Mutating a minibinder against a bacterial DUF2087 domain

The target is a bacterial DUF2087 domain-containing protein, or possibly one domain of it: MTAENQLVEESDTRFIKGYFREGPNGPLAFFPTKEKKRLAILRRLINRFDPQRTYTEKEVNEILAETFPDYAILRRNLVEYGFLDRYADGSCYWVKC

The starting binder is: HPELRRLFRELRRLKRESEKLEPIYFALDALEKAGKLSPEGKRRKAAVTAELYRLMRQVLKVEYAIARIARELRRRYGGEGAQAIITAAAQ

The predicted pose of the binder on its target:
């Protein structure tokens, strides 16, 4: 990870701290409506996925459900903002590089 | 485009409501973490959290409606024509 990327992640961590009640690897209290806040949260959430493997939709849902009960909202936003990619039928997901 | 303008107004309204509730949530959560939140405060925190969830779902619904109209405008008028209409409606 470059020094520039580390500074961005540290800024995001402080910015989103209150939304993750039990720390950055814990549950999300609510998903904010402002896009800048959503993106910061999504940049943190993508780190829960291994960029070297693929996932079924069920596996993605299980990872996200530990964070937020309405995990489909998170999954949809991760795809829409380009953090995850998938086949059109949803059969396989992966971290988008 | 009157419908698109209405949707953008509603989107701004919903986001403003959410932004007003966030500091209330954080204040109540801070009291809870300090062991100072009364049972009434806990009920209020739950209600604020539920309202934040509701607002977020409404925002996403409005964003979907805007995206649907934007796709139709792009099909009909091309990228530049559609963007001009969208930008004007968002003001």
């Amino acid at each position: 990870m470059t020094a520039e990327n580390q500074l961005v992640e540290e800024s995001d961590t402080r910015f989103i701290k209150g939304y993750f009640r039990e720390g950055p690897n814990g549950p999300l209290a609510f998903f904010p409506t402002k896009e800048k806040k959503r993106l910061a949260i999504l940049r943190r959430l993508i780190n829960r996925f291994d960029p070297q493997r693929t996932y079924t939709e069920k596996e993605v849902n299980e990872i996200l459900a530990e964070t937020f009960p309405d995990y489909a909202i998170l999954r949809r936003n991760l795809v829409e903002y380009g953090f995850l990619d998938r086949y059109a039928d949803g059969s396989c997901y992966w971290v988008k590089c | 485009h009157p419908e698109l303008r209405r949707l953008f107004r509603e989107l701004r309204r919903l986001k403003r409501e959410s932004e007003k509730l966030e500091p209330i949530y954080f204040a109540l959560d801070a009291l809870e973490k300090a062991g100072k939140l009364s049972p009434e405060g806990k009920r209020r925190k739950a209600a604020v959290t539920a309202e934040l969830y509701r607002l977020m779902r409404q925002v996403l619904k409005v964003e979907y409606a805007i995206a649907r109209i934007a796709r139709e405008l792009r099909r009909r008028y091309g990228g530049e024509g559609a963007q001009a209409i969208i930008t004007a409606a968002a003001q």

Every structure and binding outcome here comes from computation, and none has been measured.

It would seem from the prediction that K33Y+L52W leaves affinity for the target far lower, with no reliable pose. In the starting binder, K33 on helix 1 only grazes the target's R21, while L52 on helix 2 rests against the target's F30. Tryptophan may be too bulky there, but the two mutations cannot be separated. The starting design remains the incumbent.

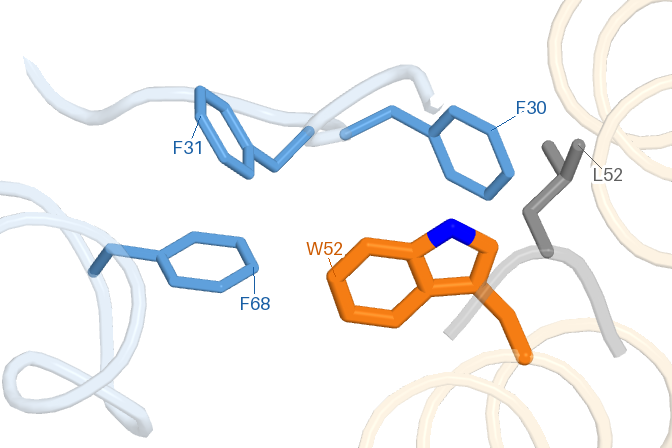
L52W near the target's F30, F31 and F68, with the old side chain gray, the new one orange and target residues blue. Throughout, dashed lines are the polar contacts of just the one model drawn; the discussion ignores those that don't recur across predictions.

Next comes P2M+V59I+A84E, and modelled binding drops steeply, leaving no trustworthy pose. Only V59, on helix 2, has a steady contact in the incumbent, against the target's T33. Isoleucine's extra carbon could crowd that spot, though the other mutations might equally disturb the binder's own fold.

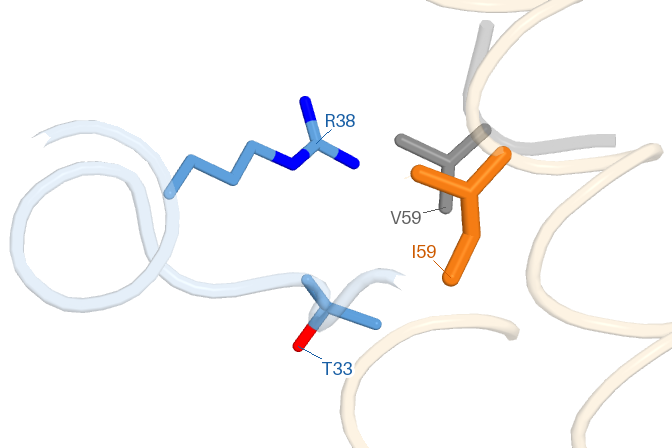
V59I beside the target's T33 and R38.

Predicted binding with L31M+L60D+A67R improves. On helix 2, L60 simply leans on the target's I73; aspartate keeps that contact and adds a salt bridge to the target's R76 and a hydrogen bond to its N77. Further along, R67 reaches the target's E80 and pairs with it, where alanine had no steady contact. Position 31 stays out of the interface. The new charge pairs are the likeliest explanation, although neither is tested alone. This variant becomes the incumbent.

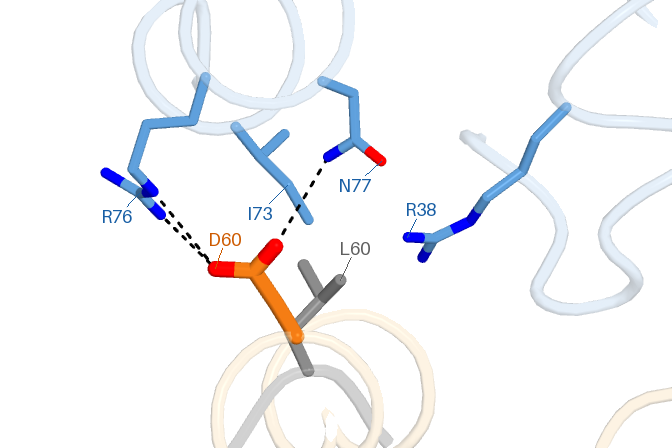
L60D with the target's R38, I73, R76 and N77.

Introducing K15M+E22L is predicted to lower binding sharply, and the complex has no dependable pose. Both sit on helix 1. The incumbent's K15 lies against the target's T33, while its E22 hydrogen-bonds to the target's Y19, packs against Y19 and F30, and forms a salt bridge with K37. Leucine can make neither polar interaction, so I suspect position 22 more.

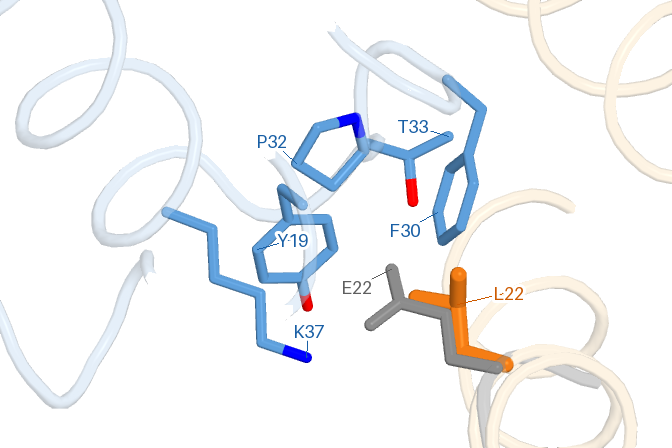
E22L laid onto the earlier design's pose, near the target's Y19, F30 and K37.

With E22R+D29A, the binder's modelled hold on the target loosens drastically, and no convincing pose emerges. Arginine would put a positive charge beside the target's K37, and alanine removes the carboxylate that pairs with the target's R21. Helix 1 thus gives up two acids facing basic residues, and either loss could be responsible.

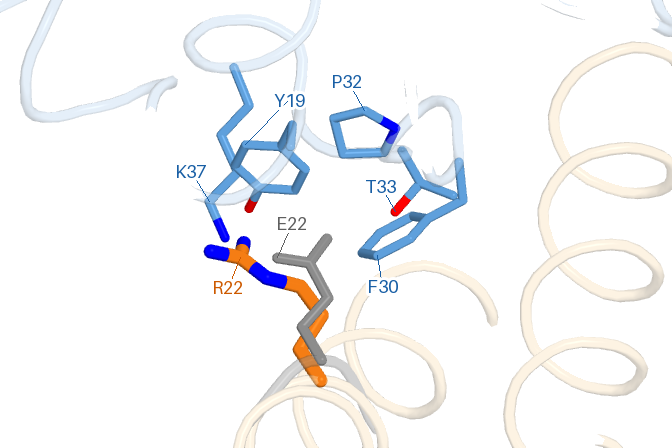
E22R laid onto the earlier design's pose, with the target's Y19, F30 and K37.

It would seem that F8M+Y53R leaves computed affinity about where it was. Position 8 has no steady target contact either way. On helix 2, Y53 hydrogen-bonds to the backbone of the target's A29 and packs against its F30 and F68. Arginine does all this and also bonds to the target's L28 backbone. Meanwhile the binder's S18 loses the target's T33, and its E19 loses the salt bridge to K37, perhaps cancelling the gain. The incumbent stays.

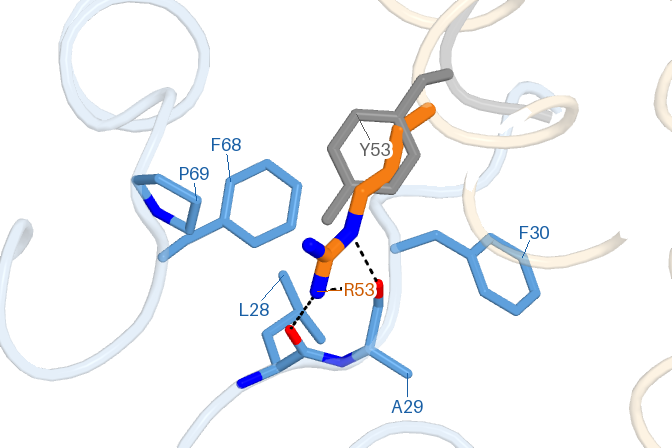
Y53R among the target's L28, A29, F30 and F68.

E19K+F26L+M56L is tried next; binding falls a long way, per model, and the pose becomes indeterminate. The binder's E19 lies against the target's K34 and pairs with K37, an unwelcoming place for lysine. Its F26 covers the target's G18, Y19 and F30, and its M56 fits among F31, F68, D70 and I73. Leucine has neither the ring's breadth nor methionine's flexible reach, so any of the three could be costly.

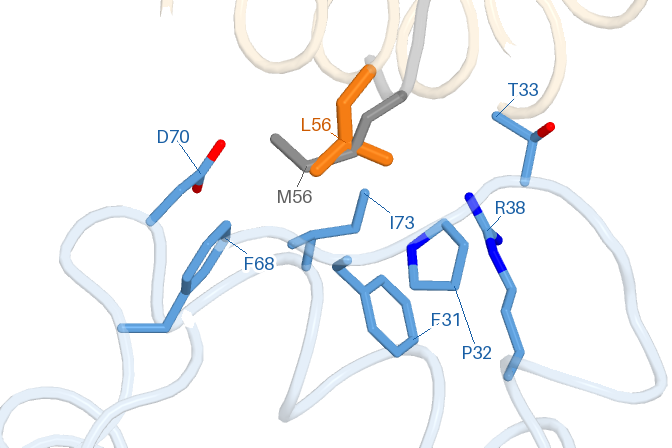
M56L with the target's F31, F68, D70 and I73.

Modelled binding with K15A+K33P worsens greatly. Alanine hardly reaches the target's T33, where K15 packed, and the binder's Y53 loses its hydrogen bond to the target's A29 backbone. Proline removes a positive charge near the target's R21, which ought to help, but it also disrupts helices. Distortion of helix 1 may matter more than these modest contact changes.

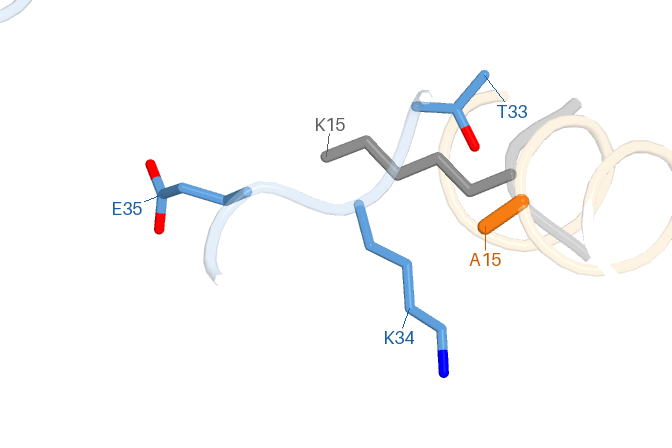
K15A near the target's T33, K34 and E35.

Introducing D60E+R67Q is expected to leave binding essentially intact. The longer acid keeps the target's I73, R76 and N77 and adds a salt bridge to its R38. Glutamine, however, gives up the pairing with the target's E80 and only brushes it. One gain plausibly offsets one loss, and the incumbent keeps D60 and R67.

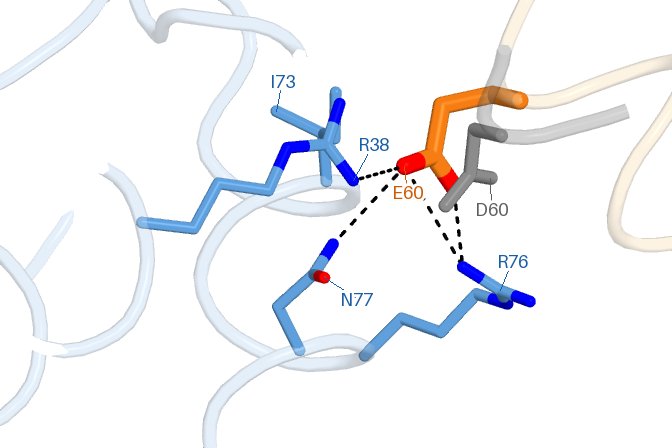
D60E with the target's R38, I73, R76 and N77.

With E22D+Y25W+Y53N, the predicted hold on the target is roughly unchanged. Aspartate packs less than glutamate but preserves the hydrogen bond to the target's Y19 and the salt bridge to its K37, which suggests that the carboxylate matters more than the length. W25 lies on the target's A29 and F30 as tyrosine did. N53 loses the backbone hydrogen bond and scarcely meets the target's F30 and F68, at little apparent net cost. None of these is carried forward.

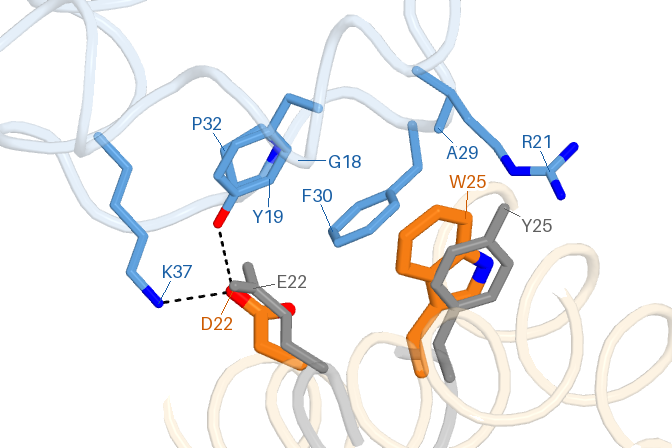
E22D and Y25W near the target's Y19, A29, F30 and K37.

It would seem that Y53R alone leaves predicted affinity much as it was. Arginine bonds to the backbone of the target's L28 and A29 and packs against F68, though no longer F30. As with F8M+Y53R, the binder's R57 settles against the target's D70, while S18 lets go of T33 and E19 of K37. That trade therefore seems to belong to the arginine. The incumbent is retained.

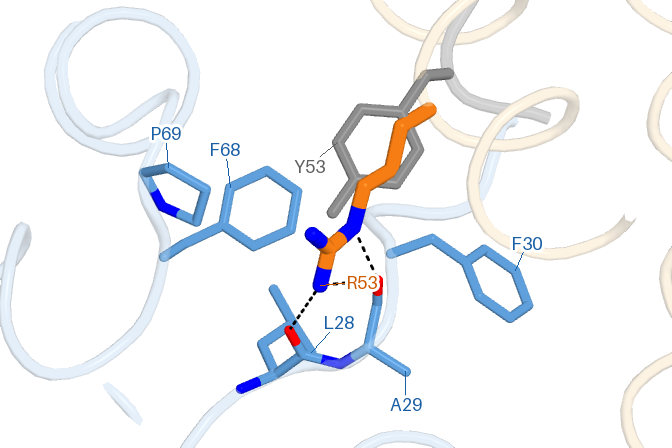
Y53R with the target's L28, A29, F30 and F68.

We then have E22M+E63D, and computed binding drops heavily, with no credible pose. Methionine cannot replace the carboxylate of E22 at the target's Y19 and K37. On helix 2, shortening E63 may also pull its charge away from the target's R38. The result fits a need for an acid at 22 without isolating it.

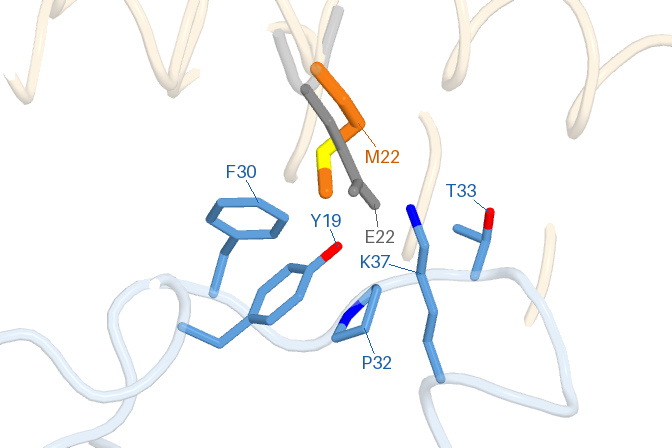
E22M laid onto the earlier design's pose, beside the target's Y19, F30 and K37.

Predicted binding with D29K worsens. The salt bridge to the target's R21 disappears, and lysine instead lies against the target's G18 and hydrogen-bonds to its F20 backbone. The binder's F26 also loses the target's F30, and its S18 loses the hydrogen bond to T33. This single mutation suggests that the acid opposite R21 helps seat helix 1, and the incumbent keeps it.

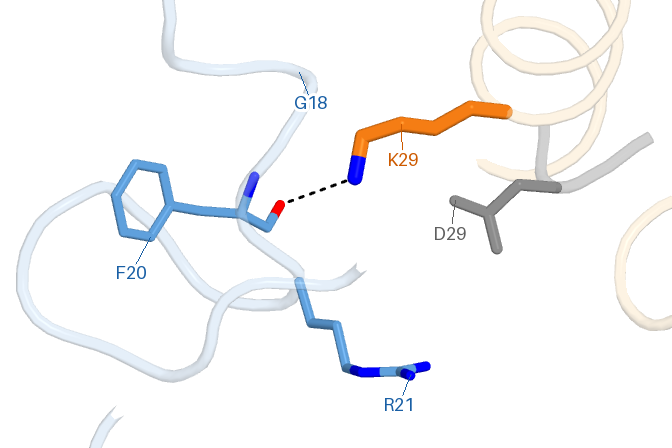
D29K near the target's G18, F20 and R21.

Introducing S18F is predicted to raise binding. Serine, on helix 1, touches and hydrogen-bonds to the target's T33. Phenylalanine forfeits that bond but spreads across the target's F30, P32 and T33. Burying more of this largely nonpolar loop apparently outweighs the losses, which include the salt bridge from the binder's E19 to the target's K37. This variant is the new incumbent.

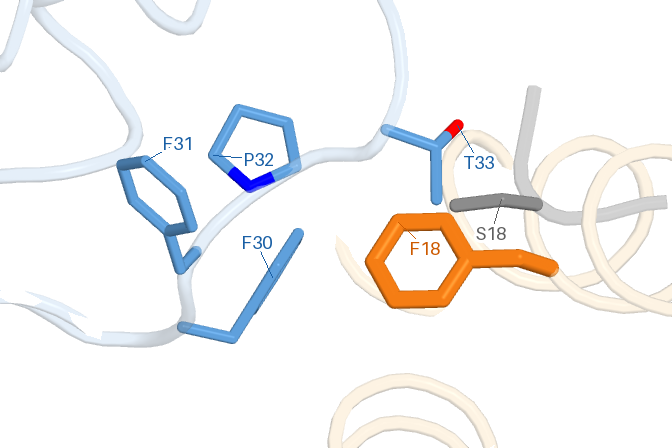
S18F against the target's F30, P32 and T33.

With A50E+Y53R, the modelled hold on the target tightens. Position 50, on helix 2, has no steady target contact before or after. R53 keeps the bond to the target's A29 backbone and the contact with F68, but leaves F30. The binder's Y25 gains a hydrogen bond to the target's G18 backbone, and its M56 shifts from F68 toward P32 and T33. Since Y53R was neutral earlier, the benefit may depend on E50, which could pair with R53 along the helix, or on the F18 now present. Both mutations pass into the incumbent.

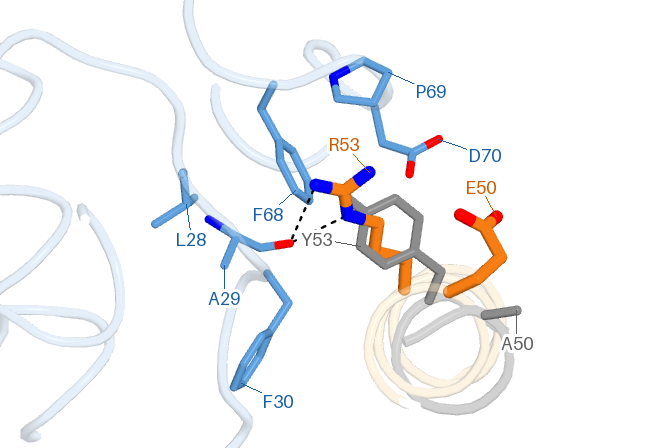
Y53R and A50E near the target's A29, F30, F68 and D70.

It would seem that F26Y+R53K+D60E leaves modelled affinity far lower, and the binder docks differently. Y26 leaves the target's G18, Y19 and F30 for I16. K53 leaves the target's A29 and F68 for D12 and F15, and E60 moves from I73 and R76 to R21. D60E was tolerated in an earlier combination, so suspicion falls more on the added hydroxyl at 26 or the lost guanidinium at 53.

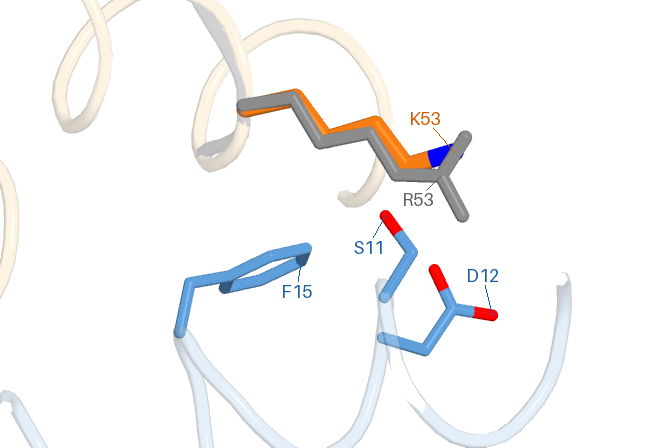
R53K with the target's S11, D12 and F15, the old binder laid onto the new pose.

E51Q+A70E is tried, and binding drops, per model. Both positions are on helix 2, and neither touches the target steadily before or after. The contacts do not explain this loss, and the incumbent stands.

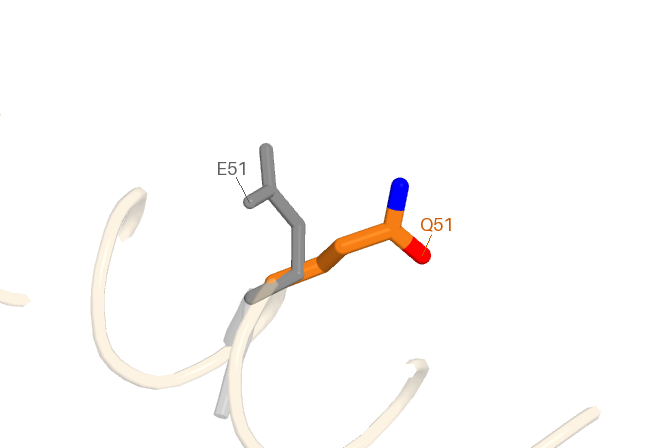
E51Q, with no target residue close enough to be drawn.

Computed binding with F18G+E19S+E22M worsens severely, and no pose can be trusted. Glycine removes the ring covering the target's F30, P32 and T33, and favors helix poorly. The incumbent's E19 now pairs with the target's K34 and hydrogen-bonds to T33, and serine cannot supply its charge. Methionine again removes the acid facing the target's Y19 and K37. Each loss could contribute.

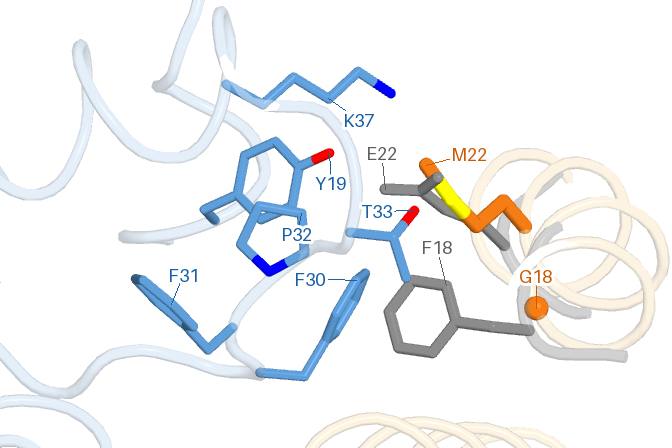
E22M and F18G laid onto the earlier design's pose, near the target's Y19, F30, P32, T33 and K37.

The best design carries S18F+L31M+A50E+Y53R+L60D+A67R, has a confidently modelled interface, and is predicted to bind far better than the start.

Its sequence is: HPELRRLFRELRRLKREFEKLEPIYFALDAMEKAGKLSPEGKRRKAAVTEELRRLMRQVDKVEYAIRRIARELRRRYGGEGAQAIITAAAQ

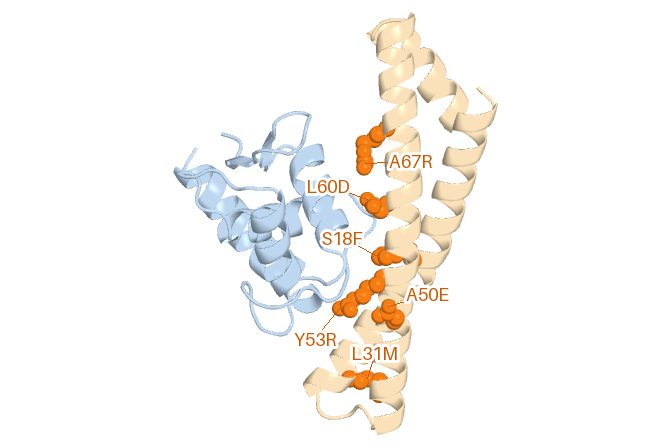
The whole final complex, with the target pale blue, the binder pale orange and side chains that differ from the start as orange spheres.

The predictions favor a binder that covers the target's loop from A29 to T33 with nonpolar side chains and surrounds it with matching charges. The binder's F18, Y25, F26 and L52 gather around the target's F30, with M56 against F31, P32 and T33. Phenylalanine at 18 is the one gain traced to a single mutation. Position 25 appears to accept another large aromatic, and position 53 is permissive, with arginine bonding to the target's A29 backbone in the best design.

Around that core, the models favor acids facing the target's basic residues. The binder's 22 stands out, meeting the target's Y19 and K37: aspartate is tolerated, whereas every variant without an acid there loses its pose, though always alongside other mutations. The binder's D29 and E32 meet R21, E19 meets K34, E63 meets R38, and an acid at 60 meets R76. The polarity reverses on helix 2 at R57 and R67, which pair with the target's D70 and E80.

The predictions argue against removing or reversing the acids at 22 and 29. Less certainly, they discourage proline or glycine in helix 1 and reshaping the packed residues at 15, 26, 52, 56 and 59. Even positions that make no target contact cannot be assumed free to change.